Nanobody edits against a Chloroflexota translation elongation factor-like protein

Target, a translation elongation factor-like protein from Chloroflexota: MSEVEIGKVTDFFAKPVVAGIQLSSALRIGDKIHVKGNSTDMELTVKSMQIERVSVTEGKPGDIVGVEVPDRVRRGDKVYRITEGP

Starting nanobody, numbered sequentially rather than by an antibody scheme: QVQLVESGGGLVQAGDSLRLSCAASGRTLLSYIFAWFRQAPGKEREFVAAISWFDGNTYYADSVRGRFTISKDNAKNTVNLRMNSLKSEDTAIYYCAAYRARGVKGKFGAEHADYWGQGTQVTVSS

This is the structural model for those sequences.
């Protein structure tokens, strides 16, 4: 497995449980991501993504996207895309 | 907070199948990864399998891959372990455990589990 940094957490919303992520690389529904910070170490498959509360299937570098997450994340947590090996 | 209750253990013969169930109760299960561990006499608890409630992703120890299947039942709030082709070395107390998906360091170390069940005995005889 390899991981490439693709963004950082800029916001968190509790209702629904959503991370706001500022992207530095493209992100798509179905990508596996790893969110890492001082108190955060979580992996998930992206199953929903929103830009300004509109569902999208892809986010581009520079976008701030909302991504449903299983639990709280912190502002400044780094977001990586996981590329599965063989 | 989460409470975990295992069931389904018993005495079986080598080659048999057995299904364990872990009833989970508590606030949102979506923020947890659920795991099975096992502990044979005189050994440390070892990871068996895990499933994320959020996205259904599964993880297996190499020793059980292809023989055991972890699954979840959203309607019953259970995490299930189907164990096929059982061997005598599968004899152990099986424990259900839960991890916050938010997690800190390492995957599925026993010392990092937030909640544990009481365990259910599985004995595989020849």
């Amino acid at each position: 497995m390899s991981e490439v940094e693709i963004g950082k957490v800029t916001d968190f919303f509790a209702k629904p449980v959503v991370a706001g992520i500022q992207l530095s690389s493209a992100l798509r529904i179905g990508d596996k991501i790893h969110v890492k910070g001082n108190s955060t170490d979580m992996e998930l498959t992206v199953k929903s993504m929103q830009i300004e509360r509109v569902s999208v299937t892809e986010g581009k570098p520079g976008d701030i996207v909302g991504v449903e997450v299983p639990d709280r994340v912190r502002r400044g947590d780094k977001v990586y895309r996981i590329t599965e090996g063989p | 907070q989460v409470q975990l209750v295992e069931s389904g253990g018993g005495l079986v013969q080598a080659g048999d199948s057995l299904r364990l169930s872990c009833a989970a109760s508590g606030r949102t299960l979506l923020s947890y990864i659920f795991a099975w561990f096992r502990q044979a006499p005189g050994k440390e608890r070892e990871f068996v399998a895990a499933i994320s409630w959020f996205d259904g992703n599964t993880y297996y120890a190499d020793s059980v891959r292809g023989r055991f299947t972890i699954s979840k039942d959203n309607a019953k709030n259970t995490v299930n372990l189907r164990m096929n082709s059982l061997k005598s070395e599968d004899t152990a107390i099986y424990y259900c455990a839960a991890y916050r998906a938010r997690g800190v360091k390492g995957k599925f170390g026993a010392e990092h589990a937030d909640y544990w069940g009481q365990g259910t005995q599985v004995t595989v005889s020849s």

All structures here are predictions, and every effect on binding is computed from their interfaces rather than measured.

Mutant 1. Changing binder Phe54 to Leu in CDR2 greatly reduces predicted binding. In the parent sequence, the ring lies against target Leu44, Lys47, Glu68, Val69 and Pro70, and its backbone hydrogen-bonds to that lysine. The mutant has no reliable placement on the target. Leucine is hydrophobic but smaller, and probably cannot cover this patch as a flat ring does.

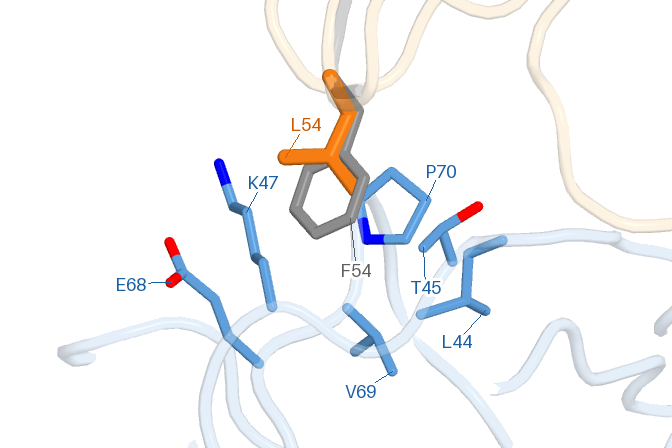
Binder Phe54 to Leu, overlaid on the parent pose near target Leu44, Lys47 and Pro70, with the old side chain gray, the new one orange and target residues blue. Dashes in these pictures mark polar contacts in a single prediction; a bond that most other predictions lack is treated as absent in the text.

Mutant 2. Leu30 to Ser in CDR1, with Asp55 to Gln, Asn57 to Phe and Tyr59 to Trp in CDR2, gives a much poorer predicted binder. Binder Asp55 and Asn57 normally hydrogen-bond to target Thr45, while the other two positions only graze the surface. No convincing complex forms. Phenylalanine cannot replace the asparagine's hydrogen bond, but any of the edits could contribute.

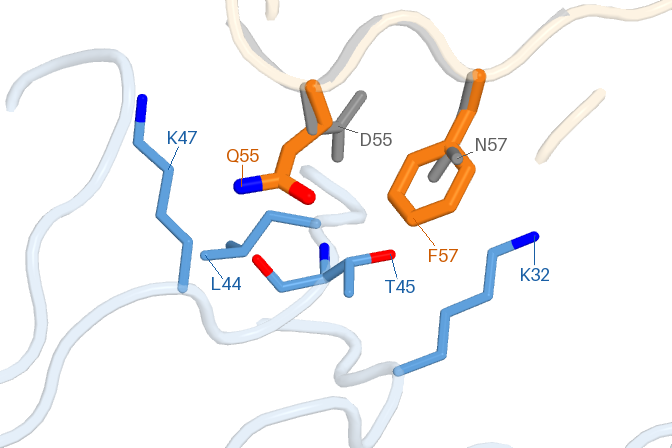
Binder Asp55 to Gln and Asn57 to Phe, overlaid on the parent pose near target Lys32 and Thr45.

Mutant 3. With Asp55 to Ser and the CDR3 edit Arg102 to Ala, computed binding goes down sharply. The parent's Arg102 rests against target Ser39, Met42 and Asp71, hydrogen-bonds to target Ser39 and the Arg72 backbone, and pairs its own backbone with that of target Asp41. Alanine lacks its reach and polar tip, which may explain the uncertain pose, though serine may also disturb the contact with target Thr45.

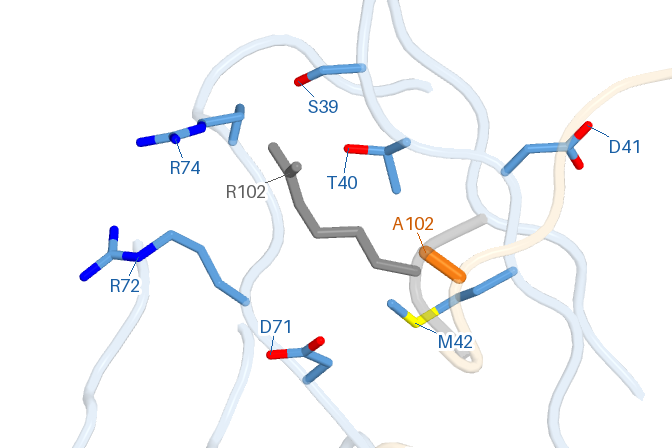
Binder Arg102 to Ala, overlaid on the parent pose near target Ser39, Met42 and Asp71.

Mutant 4. Phe54 to Thr, paired with Val104 to Leu in CDR3, strongly reduces predicted binding. The binder no longer settles in a clear position. Its Val104 only brushes target Asp41 in the parent, so trading the well-packed ring for a small polar side chain is the likelier cause.

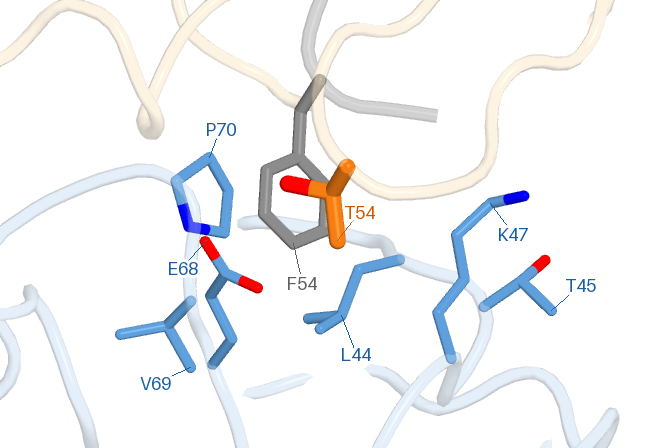
Binder Phe54 to Thr beside target Leu44, Lys47, Val69 and Pro70.

Mutant 5. Combining Ser31 to Tyr in CDR1, Asp55 to Met, Asn57 to Ala and the CDR3 edit Ala101 to Ile makes a far poorer predicted binder. The parent's small Ser31 and Ala101 sit against target Asp71 and Pro70, respectively. Crowding there is possible, as is loss of the hydrogen bonds to target Thr45, but the modelled complex is too uncertain to tell.

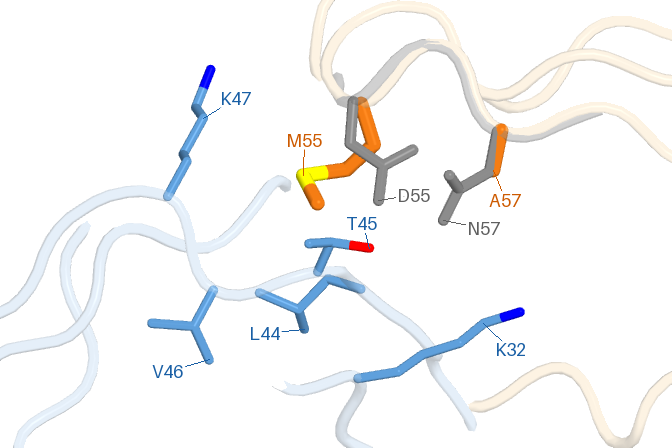
Binder Asp55 to Met and Asn57 to Ala, overlaid on the parent pose near target Thr45 and Lys47.

Mutant 6. After Ala101 to Glu and Lys107 to Pro, both in CDR3, computed binding goes down steeply. In the parent, the alanine touches target Pro70 and the lysine has no consistent partner. The mutant gives no dependable pose. A charge may be unwelcome against the target's nonpolar proline ring, or the new proline may distort the loop.

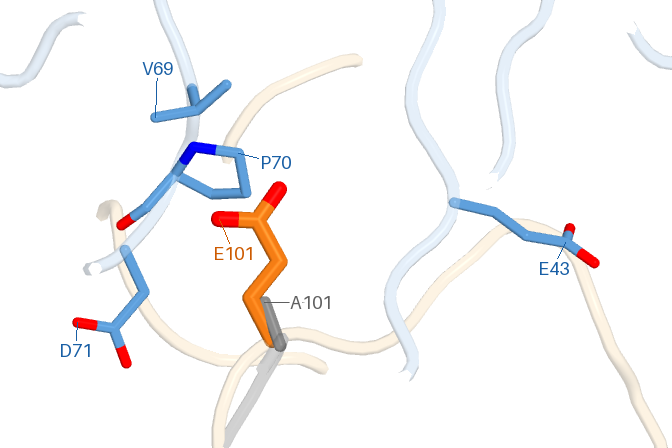
Binder Ala101 to Glu, overlaid on the parent pose near target Glu43, Pro70 and Asp71.

Mutant 7. Arg100 to His, alone in CDR3, reduces predicted binding. The arginine forms a salt bridge with target Asp71, whereas the mutant cannot be placed with confidence. Histidine is shorter and mostly neutral, so it probably cannot sustain that pairing.

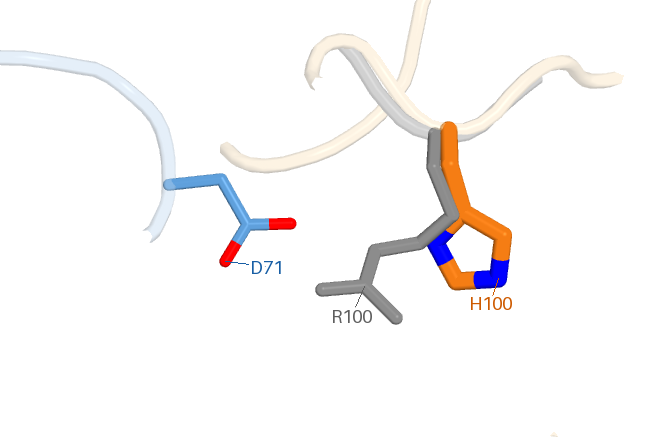
Binder Arg100 to His beside target Asp71.

Mutant 8. Asn57 to Tyr, Tyr59 to Trp, Arg100 to Ala and Gly103 to Arg together yield a poorer predicted binder. They remove the side chain that pairs with target Asp71, enlarge a partner of target Thr45, and add bulk where the binder's Gly103 bonds to the backbone of target Asp41. With the new pose unresolved, these effects cannot be separated.

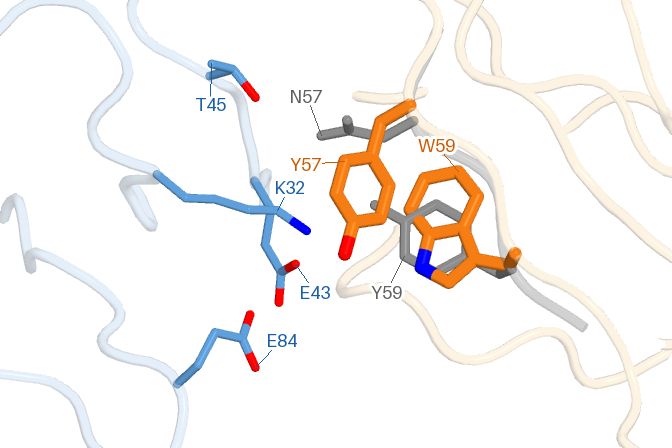
Binder Asn57 to Tyr and Tyr59 to Trp near target Lys32, Glu43 and Thr45.

Mutant 9. The edits are Phe54 to Trp, Asp55 to Thr, Arg102 to Thr and Lys105 to Asn, and predicted binding is greatly reduced. The parent's Lys105, in CDR3, only skims target Asp41, but the other three make substantial contacts. No clear binding mode emerges. Keeping an aromatic ring at binder position 54 is not enough in this combination.

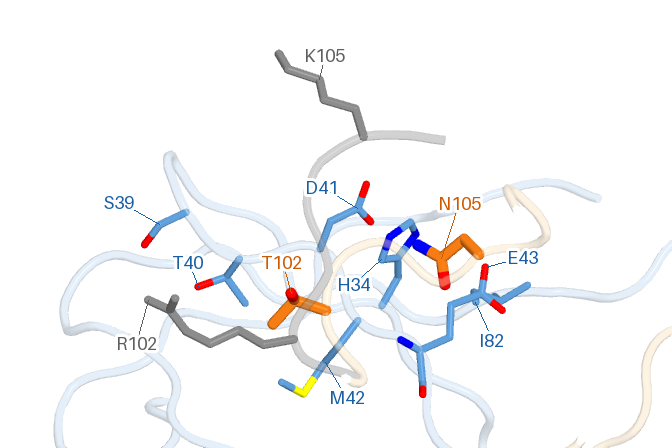
Binder Arg102 to Thr and Lys105 to Asn, overlaid on the parent pose near target Ser39, Asp41 and Met42.

Mutant 10. Ser31 to Pro, alone in CDR1, improves predicted binding. Proline rests against target Asp71 just as serine does, so the contacts do not explain the gain. Its restricted backbone may steady the loop in a suitable shape. This mutant becomes the parent sequence.

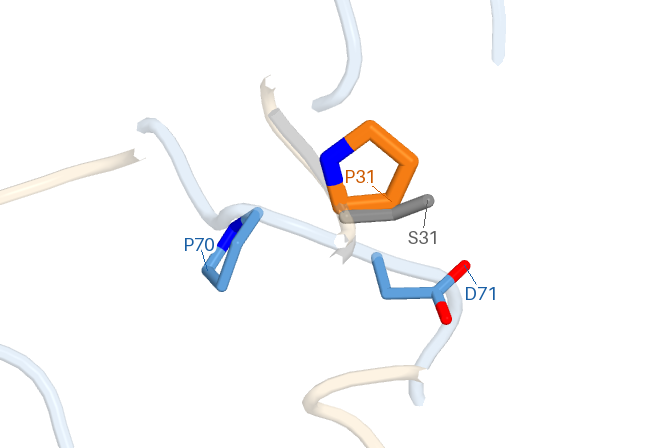
Binder Ser31 to Pro beside target Pro70 and Asp71.

Mutant 11. With Phe54 to Val and Arg100 to Trp, computed binding goes far down. The edits remove both the ring lying between target Leu44 and Pro70 and the charge facing target Asp71, and no trustworthy pose remains. Both could matter, given mutants 1 and 7.

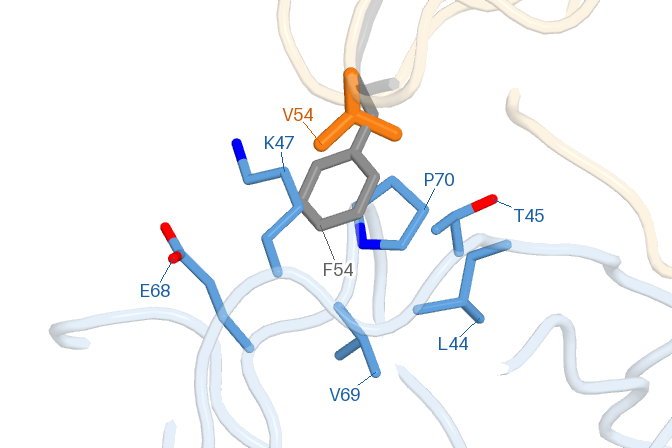
Binder Phe54 to Val, overlaid on the parent pose near target Leu44, Val69 and Pro70.

Mutant 12. Leu30 to Asn and Phe34 to Val in CDR1, plus Ala101 to Val and Lys105 to Gly, produce a much poorer predicted binder. Of these parent residues, only Ala101 has more than a glancing contact, with target Pro70, and the mutant's contacts are uncertain. Binder Phe34 has no regular target partner, but shrinking it might undermine the loops from within.

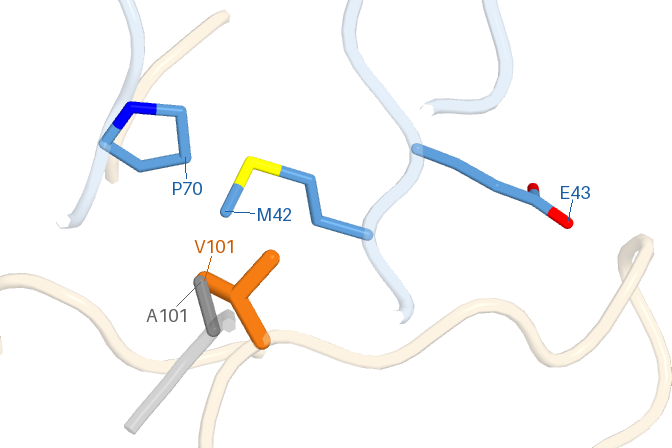
Binder Ala101 to Val near target Met42, Glu43 and Pro70.

Mutant 13. Pro31 to Tyr, Ala101 to Lys, Arg102 to Gln and Lys105 to Tyr leave predicted binding sharply reduced. Larger residues replace the compact ones against target Asp71 and Pro70, and glutamine may not reach target Ser39 as arginine does. The complex is poorly defined, and no single edit can be blamed.

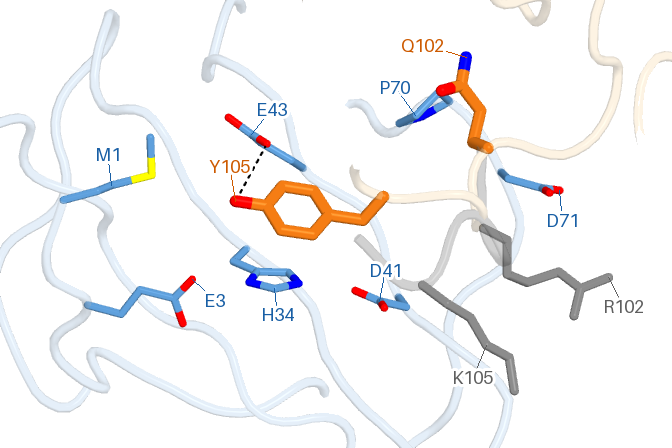
Binder Arg102 to Gln and Lys105 to Tyr near target His34, Asp41 and Asp71.

Mutant 14. For Arg102 to Phe with Gly106 to Ala, both in CDR3, computed binding goes down. Phenylalanine lies against target Met42 and Pro70, but the hydrogen bonds to target Ser39 and Asp41 disappear. Binder position 106 also loses its faint touch on that aspartate. Packing alone seems not to replace arginine's polar contacts, though the alanine may share responsibility.

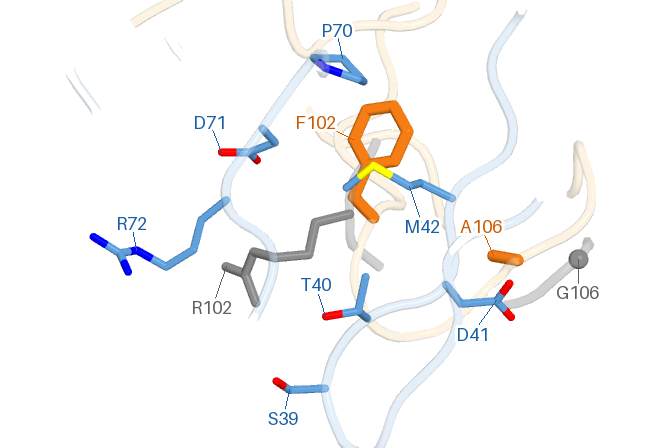
Binder Arg102 to Phe and Gly106 to Ala near target Ser39, Asp41, Met42 and Pro70.

Mutant 15. Leu30 to Asn with Gly106 to Arg gives a better predicted binder. Before and after, these positions only graze target Pro70 and Asp41, respectively. The gains appear elsewhere: binder Tyr59 hydrogen-bonds to target Glu43, and binder Lys105 to the backbone of target Asp41. Added positive charge may suit this acidic strand, but neither edit is tested alone. Both join the parent sequence.

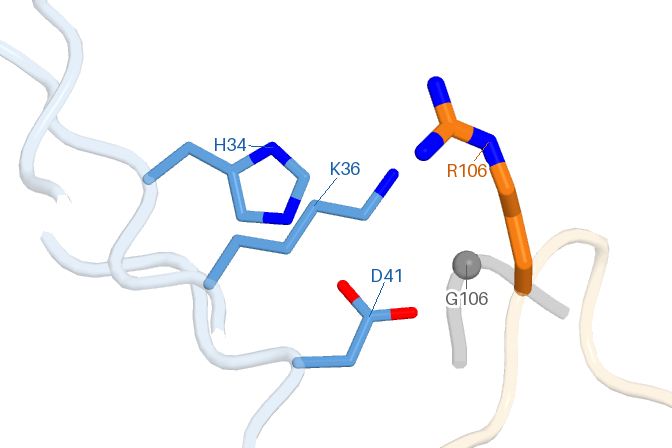
Binder Gly106 to Arg near target His34, Lys36 and Asp41.

Mutant 16. Asn57 to Gln and Gly103 to Lys reduce predicted binding. The longer amide bonds to target Lys32 instead of Thr45. Lysine keeps glycine's light contact with target Asp41 but not Ser39. Binder Asp55 gains a hydrogen bond to target Thr45, yet those acquired in mutant 15 are lost, suggesting an unfavorable shift of the loops.

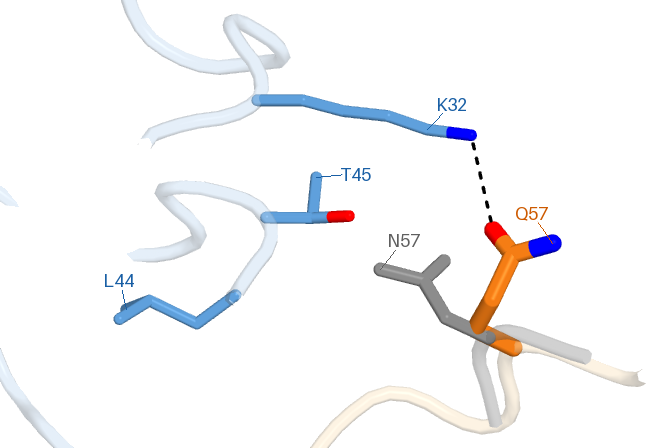
Binder Asn57 to Gln near target Lys32, Leu44 and Thr45.

Mutant 17. With Ala101 to Val, Val104 to Ile, Lys105 to Gly and Asp114 to Ala, all in CDR3, computed binding goes up. Val101 keeps the contact with target Pro70. Ile104 and Gly105 both bond backbone to backbone with target Asp41, replacing a faint touch and the lysine's hydrogen bond, while binder position 114 still has no steady partner. Binder Arg106 now forms a salt bridge with target Glu43, although binder Tyr59 loses its bond to that glutamate and Arg102 its packing against target Thr40. A closer fit along the strand plausibly outweighs those losses, and all four edits enter the parent sequence. Every edit of mutant 12 except Phe34 to Val is now accepted, casting suspicion on that one, albeit in a different background.

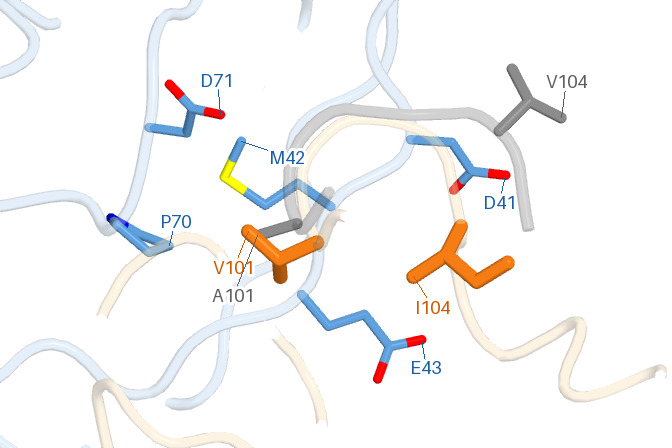
Binder Ala101 to Val and Val104 to Ile near target Asp41, Glu43 and Pro70.

Mutant 18. Tyr59 to Ser and Ile104 to Asn make a far poorer predicted binder. Serine loses tyrosine's slight contact with target Glu43, and asparagine only brushes target Asp41, without the backbone bond. Binder Arg102 also loses its packing against target Ser39 and its bond to the target Arg72 backbone. A branched hydrophobic residue at binder position 104 may help shape the loop, though the edits are not separated.

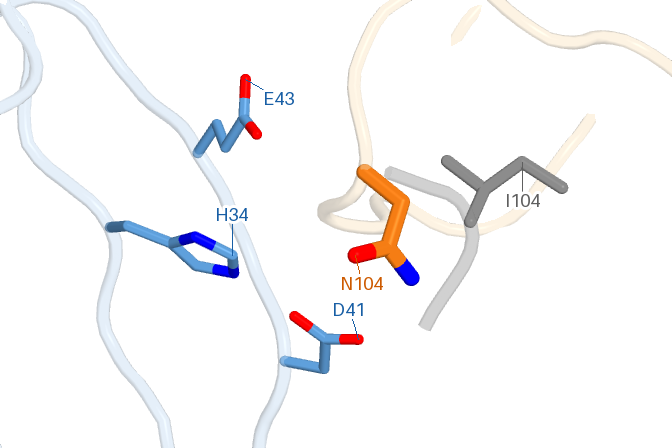
Binder Ile104 to Asn near target His34, Asp41 and Glu43, with the parent overlaid on the mutant pose.

Mutant 19. After Asn30 to Leu and the CDR3 edits Val101 to Gly, Ala110 to Pro and His112 to Ser, predicted binding is greatly reduced. Glycine gives up valine's contact with target Pro70 and merely skims target Asp41, while the other edited positions still have little or no contact. Binder Ile104 gains packing against target His34, but Arg102 loses contacts with target Ser39 and Asp71. A flexible glycine next to that arginine may loosen it, and the proline could also reshape the loop.

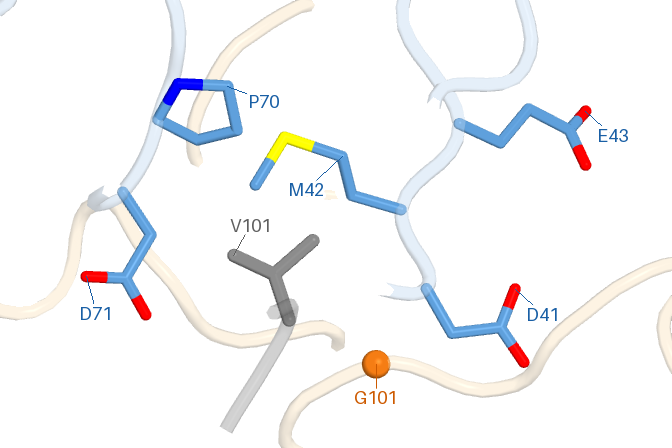
Binder Val101 to Gly near target Asp41, Pro70 and Asp71.

The best design is mutant 17, a far better predicted binder than the start, with a confidently modelled interface. It carries Leu30 to Asn, Ser31 to Pro, Ala101 to Val, Val104 to Ile, Lys105 to Gly, Gly106 to Arg and Asp114 to Ala.

Its sequence: QVQLVESGGGLVQAGDSLRLSCAASGRTLNPYIFAWFRQAPGKEREFVAAISWFDGNTYYADSVRGRFTISKDNAKNTVNLRMNSLKSEDTAIYYCAAYRVRGIGRKFGAEHAAYWGQGTQVTVSS

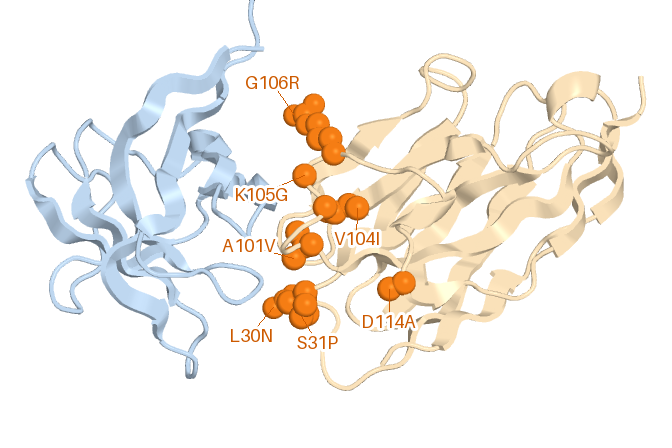
The whole final complex, with the target pale blue, the binder pale orange and side chains that differ from the start as orange spheres.

Against this target, the predictions favor a CDR2 with Phe54 covering the patch around target Leu44, Val69 and Pro70, and with short polar Asp55 and Asn57 bonding to target Thr45. In CDR1 they favor Pro31 against target Asp71, the only gain traced to a single edit.

In CDR3 they favor a compact nonpolar residue, alanine or valine, at position 101 against target Pro70, followed by Arg102 reaching target Ser39, Met42 and Arg72. The target's acidic strand is best met by backbone bonds from binder Arg102, Ile104 and Gly105 to target Asp41, and by positive charges, with binder Arg106 and Lys107 pairing with target Glu43 and Asp41, respectively. Binder Arg100 also appears worth keeping, although its early salt bridge is not among the final design's main contacts.

The predictions disfavor smaller residues at binder position 54, replacement of Arg100 or Arg102, and longer or nonpolar side chains facing target Thr45. Charge or glycine at binder position 101, asparagine at 104 and valine at 34 also look risky. Except at positions 54 and 100, these cautions rest only on combined edits and remain inferences.